# Antibody variants against an ATPase

The target is an ATPase, possibly a single domain of it. Its site combines a helix rich in arginine and glutamate with largely nonpolar loops.

Target sequence: MTKVAVLGEPIRTAGYGLAGITLLAATTAEEVRRQWRELPADVGIVLLTPAAAEALGPLDISQVLTVVLPP

Starting antibody Fv: VH: EVQLVQSGAEVKKPGESLKISCKGSGYTFVDHSMGWVRQMPGKGLEWMGDINPYMTVTWYSEKFKVQVTISADKSISTAYLQWSSLKASDTAMYYCARYGEKNSGGLAYWGQGTLVTVSS VL: DIVMTQTPLSLSVTPGQPASISCRSSQSLTDSDGNSHLHWYLQKPGQSPQLLIYEASNRFEGVPDRFSGSGSGTDFTLKISRVEAEDVGVYYCMQDDPDTYTFGQGTKVEIK

The predicted pose of the binder on its target:
Amino acid sequence: MTKVAVLGEPIRTAGYGLAGITLLAATTAEEVRRQWRELPADVGIVLLTPAAAEALGPLDISQVLTVVLPP
Amino acid sequence: EVQLVQSGAEVKKPGESLKISCKGSGYTFVDHSMGWVRQMPGKGLEWMGDINPYMTVTWYSEKFKVQVTISADKSISTAYLQWSSLKASDTAMYYCARYGEKNSGGLAYWGQGTLVTVSS
Amino acid sequence: DIVMTQTPLSLSVTPGQPASISCRSSQSLTDSDGNSHLHWYLQKPGQSPQLLIYEASNRFEGVPDRFSGSGSGTDFTLKISRVEAEDVGVYYCMQDDPDTYTFGQGTKVEIK
């Protein structure tokens, strides 16, 4: 079915792997945008670290739901 | 085997519309972005834009974003490049190309090209 | 926008001799993990472009090992250790910055 991914810096995202969430590691704004551009097609929900959300800016996409993680 | 098959050559007049196609096979279409590259006669390669067909999100070169529309139809594994009003300066070879595996980079697979000729 | 500059623009090579093509970008293409977002293509006469080298130094599958890529930051090099007749064509570097992508001007390689 639809998978959940977390996108952002590894220090904040690594623990989500234990919950079976796909890890999309990205440290810089450019790496965040690259991960987003190449988002796997089986991912329907993306949890964003606050830094990742800032790097992407406003998104207008109906296929994928995004949620910003608390600090 | 990954294959990209483009629609055939076009001869058009200025002001006419045009939509050319690129059909992907040998892979899962929505898993990979598809780009469009222009090559004017005797000139180099120019990236025009691409589409992520899963998200249905396009990225455009600033040069081309008001001149063309990039789209895809996932149900038939096909990407499109479209002009609402062609100009003589649109005469060129147009390639579609699929990006390689995630983070491996580059335009790994290329279509055979579609020659578009726009003349009075 | 990132500007890509290739040198030389044209190269005549005696068969069996080495060739070297340089590509320079207006800003660094190397990310914090050390991966360089720079790729090399060959367009043989009358053909579609083909990928040779991805991420600065990785040969794409099926590419002969006489082709090698190197460099980081803003300076990248493609080398052909021993040019063969089938290597003629135009070589392009390309950067794939997440927002926009840019090709170099191309380097035409001929056999003299």

All structures and binding outcomes here are computational estimates, and none has been measured. Numbering runs sequentially along each chain. Antibody residues are marked heavy-chain or light-chain. Each variant is built on the best design so far, called the template.

## Light-chain D99N

Light-chain Asp99, in CDR-L3, forms a salt bridge with target Arg33, and its backbone hydrogen-bonds to target Arg37. Would D99N be expected to raise or lower binding?

Result: Lower it, most likely by a lot. The complex cannot be modelled reliably. Asparagine keeps the shape but removes the charge, which suggests that the salt bridge matters.

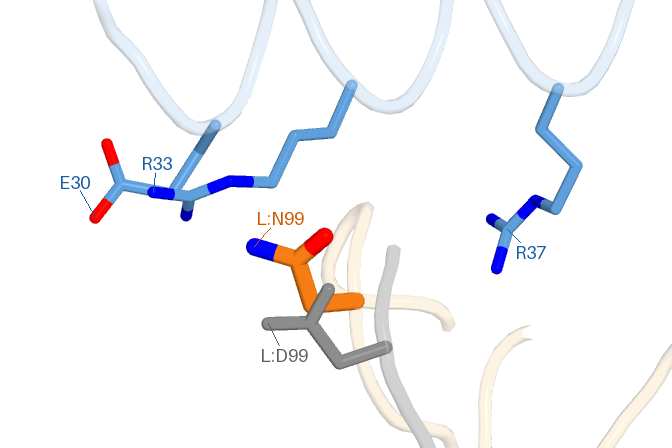
Light-chain D99N, with the old side chain gray, the new one orange, and target Glu30, Arg33 and Arg37 blue. Each close-up shows one of several predicted models, with close polar atoms joined by dashes; the discussion ignores those that don't recur across predictions.

## Heavy-chain Y54H

Heavy-chain Tyr54, in CDR-H2, rests against target Pro40 and Ala41 and hydrogen-bonds to the target backbone at Ala41 and Val43. Does Y54H push predicted affinity up or down?

Result: Up, and Y54H joins the template. Histidine keeps both hydrogen bonds and trades target Pro40 for Val64, while heavy-chain Met55 leaves target Ile61. The smaller polar ring may fit these loops better.

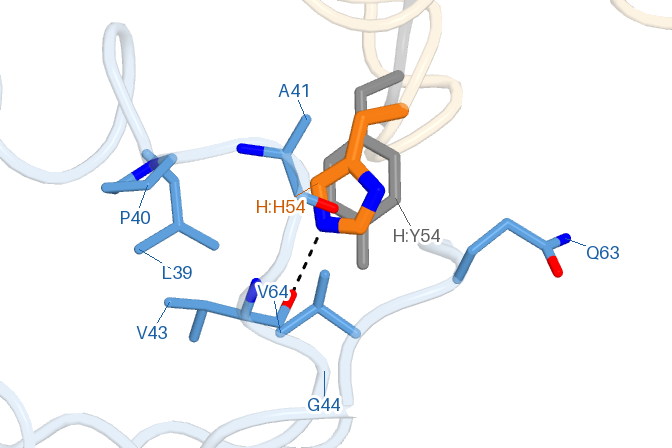
Heavy-chain Y54H beside target Pro40, Ala41, Val43 and Val64.

## Heavy-chain N52F

Heavy-chain Asn52, in CDR-H2, hydrogen-bonds to the backbone of target Arg37. Is the N52F variant predicted to bind less or more avidly than the template?

Result: Far less avidly. No dependable binding arrangement emerges. Phenylalanine cannot make that hydrogen bond, and its ring may be too bulky so near the target backbone.

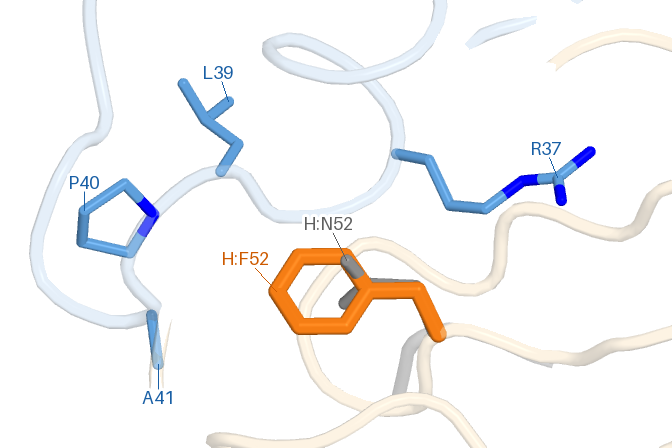
Heavy-chain N52F beside target Arg37, Leu39, Pro40 and Ala41.

## Light-chain D96T

Light-chain Asp96, in CDR-L3, holds target Arg34 through a salt bridge and a backbone hydrogen bond. Is the D96T variant modelled as a tighter or a looser binder?

Result: Tighter, and D96T is carried forward. Threonine only grazes target Arg34, so the contacts do not explain the gain. Removing one charge from an aspartate-rich loop might ease repulsion within it.

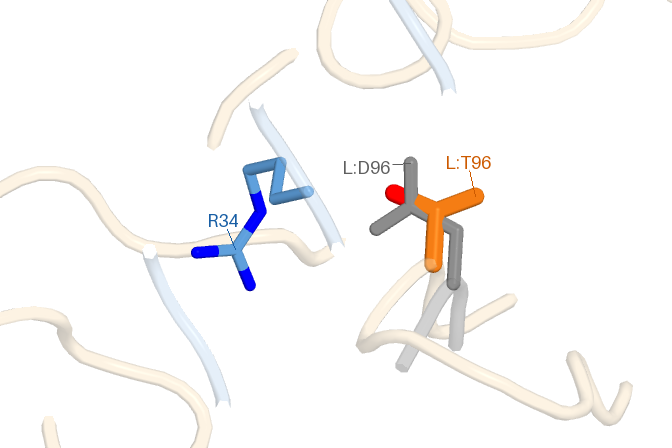
Light-chain D96T beside target Arg34.

## Heavy-chain S33K

Heavy-chain Ser33, in CDR-H1, has no consistent contact with the target. Would S33K be expected to raise or lower binding?

Result: Lower it sharply, most likely. Lysine puts a positive charge near target Arg37, so repulsion is the probable cause. Heavy-chain contacts with target Glu38, Gln63 and Val64 disappear, although new ones form with Ile61.

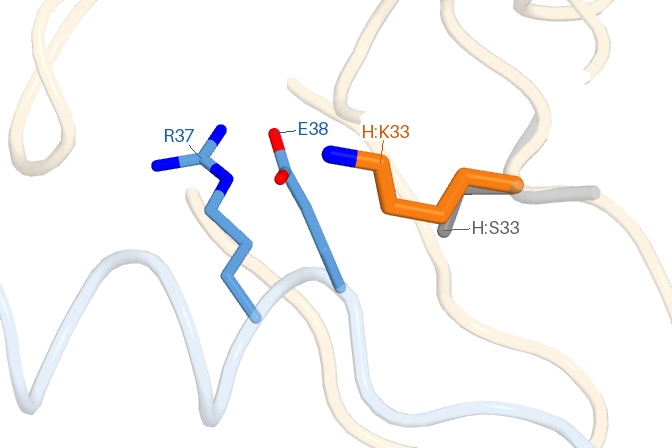
Heavy-chain S33K beside target Arg37 and Glu38.

## Heavy-chain M55Q

Heavy-chain Met55, in CDR-H2, lies against target Trp36 and Leu39 and shares a backbone hydrogen bond with target Gln63. Does M55Q move computed affinity up or down?

Result: Down. Glutamine touches target Leu39 and Val64 but loses Trp36 and the bond to Gln63. Though similar in length to methionine, it is probably too polar for this patch.

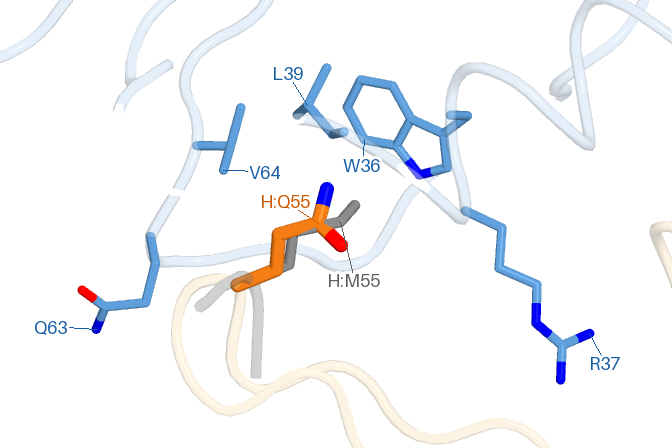
Heavy-chain M55Q beside target Trp36, Leu39, Gln63 and Val64.

## Heavy-chain H54M

Heavy-chain His54 hydrogen-bonds to the target backbone at Ala41 and Val43 and sits against target Ala41 and Val64. Should we expect the H54M variant to bind less or more avidly?

Result: Less avidly, by prediction. Only the packing against target Ala41 survives. Unlike tyrosine and histidine, methionine has no side-chain hydrogen-bond donor, which likely explains the loss.

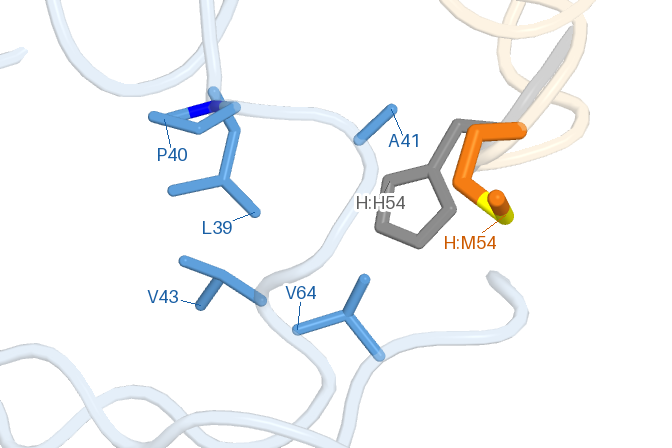
Heavy-chain H54M beside target Ala41, Val43 and Val64.

## Light-chain S32R

Light-chain Ser32, in CDR-L1, hydrogen-bonds to target Glu31 through both backbone and side chain. Is predicted binding tighter or looser with S32R?

Result: Much looser. Arginine forms a salt bridge with target Glu31, but the antibody shifts and loses heavy-chain contacts with target Glu38, Gln63 and Val64. Accommodating the long side chain seems to cost more than the charge pair returns.

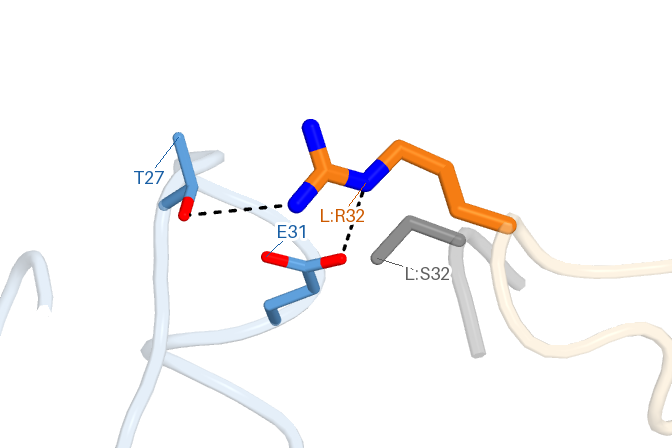
Light-chain S32R beside target Thr27 and Glu31.

## Light-chain P98Y

Light-chain Pro98, in CDR-L3, nestles against Glu30, Arg33 and Arg34 of the target helix. Would P98Y be expected to raise or lower binding?

Result: Lower it, most likely. Tyrosine merely brushes target Glu30 and Arg37. Other light-chain residues gain bonds to target Arg34, but heavy-chain contacts with target Gln63 and Val64 are lost. The compact proline probably fits the helix better.

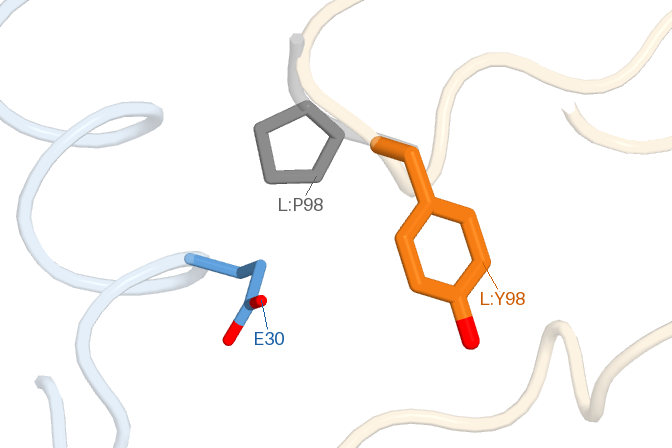
Light-chain P98Y near target Glu30, with the old binder superimposed on the new pose.

## Light-chain D31L/P98Y

Light-chain Asp31, in CDR-L1, lightly touches target Glu31, while light-chain Pro98 contacts target Glu30, Arg33 and Arg34. Does D31L/P98Y push predicted affinity up or down?

Result: Down. Leucine makes only faint contact with target Arg34, as does tyrosine with target Arg37. P98Y is unfavorable alone and D31L does not rescue it, though leucine's own effect remains unclear.

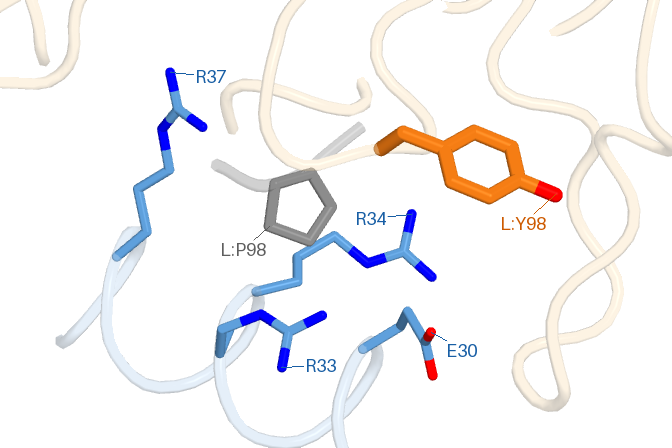
Light-chain P98Y beside target Glu30, Arg33, Arg34 and Arg37.

## Light-chain D97E

Light-chain Asp97, in CDR-L3, forms a salt bridge with target Arg34 but lies near the negative target Glu30. Is the D97E variant predicted to bind less or more avidly?

Result: About equally avidly, so the template stays. Glutamate keeps the bridge and avoids the like charge. Heavy-chain Ser104 gains a hydrogen bond to target Glu38, while light-chain Pro98 loses contact with target Glu30. These changes may cancel.

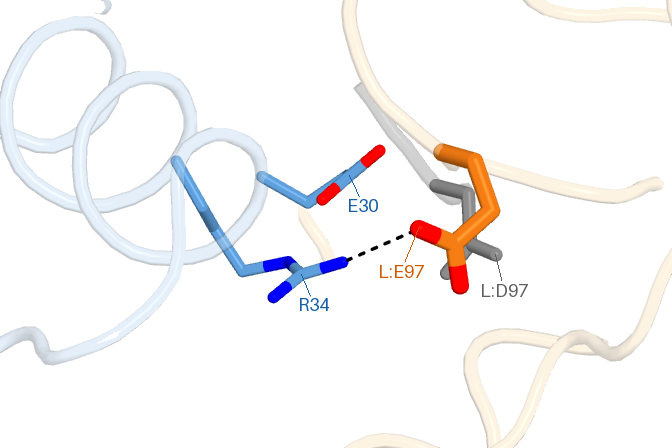
Light-chain D97E beside target Glu30 and Arg34.

## Light-chain P98K

Light-chain Pro98 sets its ring against target Glu30, Arg33 and Arg34. Is the P98K variant modelled as a tighter or a looser binder than the template?

Result: Looser. Lysine gains a salt bridge with target Glu30 but gives up the packing, and light-chain His37 loses its hydrogen bond to target Arg34. As with tyrosine, proline's shape and rigidity appear hard to replace.

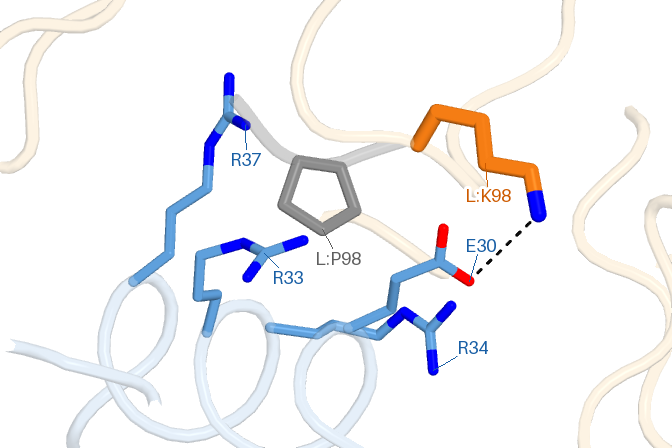
Light-chain P98K beside target Glu30, Arg33, Arg34 and Arg37.

## Heavy-chain V30L/K102N

Heavy-chain Val30, in CDR-H1, skims target Ala41, and heavy-chain Lys102, in CDR-H3, leans on target Glu38. Would V30L/K102N be expected to raise or lower binding?

Result: Lower it, most likely. Both new side chains make only marginal contact, and heavy-chain Asn103 and Ser104 lose their backbone hydrogen bonds to target Glu38. That loss may matter, but neither mutation is tested alone.

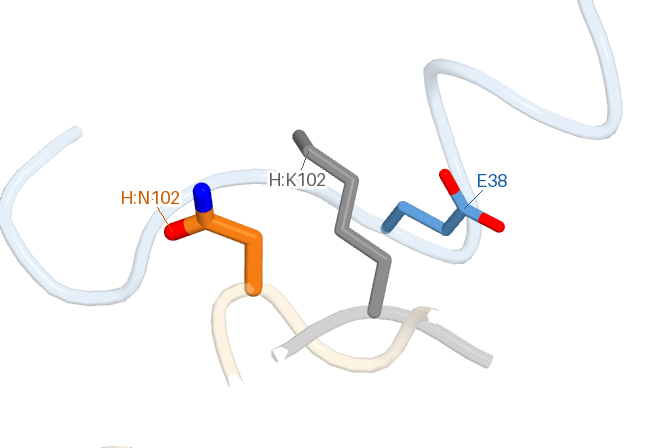
Heavy-chain K102N beside target Glu38.

## Heavy-chain M55Y

Heavy-chain Met55 meets target Trp36 and Leu39 with its side chain and target Gln63 with its backbone. Does M55Y send computed affinity up or down?

Result: Far down. Tyrosine reaches target Leu39, Ala41, Ile61, Gln63 and Val64 and hydrogen-bonds to the target backbone at Pro40 and Val43. However, it leaves target Trp36, and heavy-chain Asn52 and His54 lose bonds to target Arg37 and Val43, respectively. The large ring seems to gain contacts at its neighbors' expense.

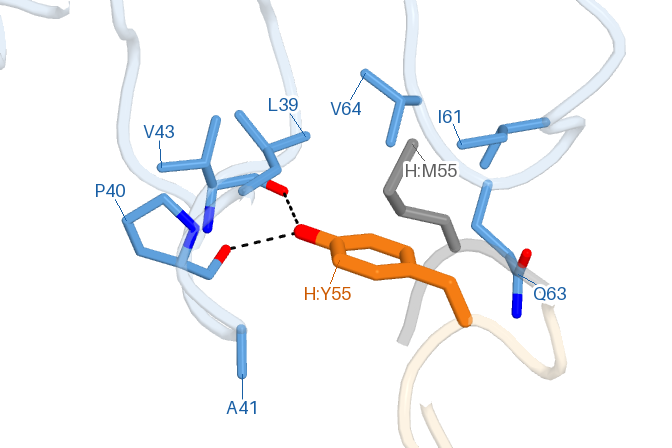
Heavy-chain M55Y among target Leu39, Pro40, Ala41, Val43, Ile61, Gln63 and Val64.

## Heavy-chain H54I/M55A

Heavy-chain His54 bonds to the target backbone at Ala41 and Val43, while heavy-chain Met55 covers target Trp36 and Leu39. Is the H54I/M55A variant expected to bind less or more avidly?

Result: Far less avidly, by prediction, with no trustworthy model of the complex. Isoleucine lacks a side-chain donor and alanine lacks reach, so both anchors may fail, though their shares cannot be separated.

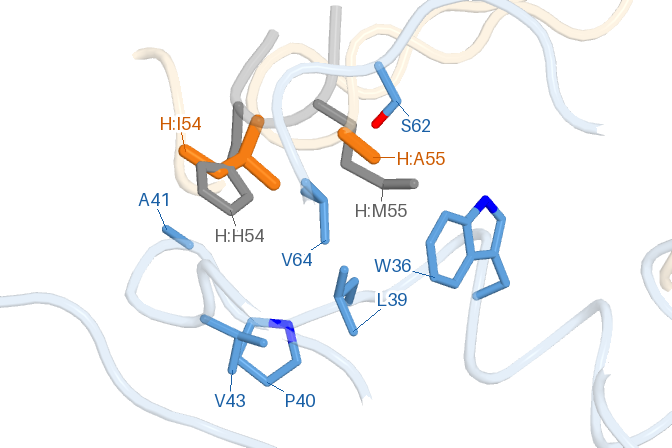
Heavy-chain H54I/M55A beside target Trp36, Leu39, Ala41, Val43 and Val64.

## Light-chain H37Y/Y101H

Light-chain His37, in CDR-L1, touches and hydrogen-bonds to target Arg34. Light-chain Tyr101, in CDR-L3, does the same with target Arg37. Is predicted binding tighter or looser with H37Y/Y101H?

Result: Tighter, and both mutations are kept. The new tyrosine lies against target Arg34 without a hydrogen bond, and the new histidine scarcely reaches target Arg37. Some hydrogen bonds to target Arg37 and Gln63 also disappear elsewhere. The contacts do not explain the gain, and neither mutation can be credited alone.

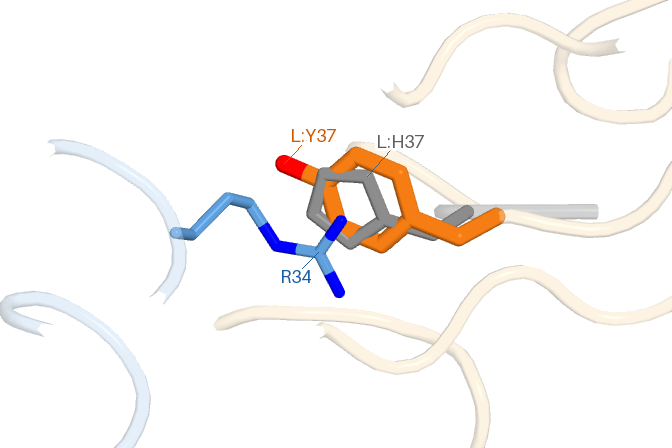
Light-chain H37Y beside target Arg34.

## Heavy-chain Y54H with light-chain H37Y/D96T/Y101H

This combination is the best overall. It is predicted to bind far better than the starting antibody, with moderate confidence in the modelled interface.

Final sequence: VH: EVQLVQSGAEVKKPGESLKISCKGSGYTFVDHSMGWVRQMPGKGLEWMGDINPHMTVTWYSEKFKVQVTISADKSISTAYLQWSSLKASDTAMYYCARYGEKNSGGLAYWGQGTLVTVSS VL: DIVMTQTPLSLSVTPGQPASISCRSSQSLTDSDGNSYLHWYLQKPGQSPQLLIYEASNRFEGVPDRFSGSGSGTDFTLKISRVEAEDVGVYYCMQTDPDTHTFGQGTKVEIK

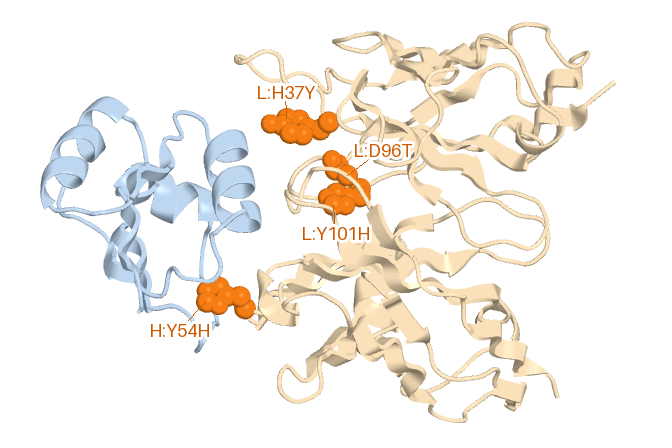
The whole final complex, with the target pale blue, the binder pale orange and side chains that differ from the start as orange spheres.

## What this target wants from a binder

At the target loops, the predictions favor a compact hydrogen-bonding ring at heavy-chain 54, facing the backbone of target Ala41 and Val43. Beside it they favor flexible, nonpolar methionine at heavy-chain 55, against target Trp36 and Leu39.

Along the helix, they favor an acid at light-chain 99 for target Arg33, proline at light-chain 98, and a small polar side chain at light-chain 32 for target Glu31. Near target Arg34 and Arg37, they prefer neutral light-chain Thr96 and the light-chain Tyr37/His101 pair. Heavy-chain Asp50 and Trp59 also engage target Arg37, and heavy-chain Asn103 and Ser104 bond to target Glu38, though these positions are untested.

The predictions disfavor lysine at heavy-chain 33, close to target Arg37, and bulky replacements at heavy-chain 52 and 55 or light-chain 32. A new salt bridge or a broader contact can still accompany lower predicted affinity when the rest of the interface is disturbed.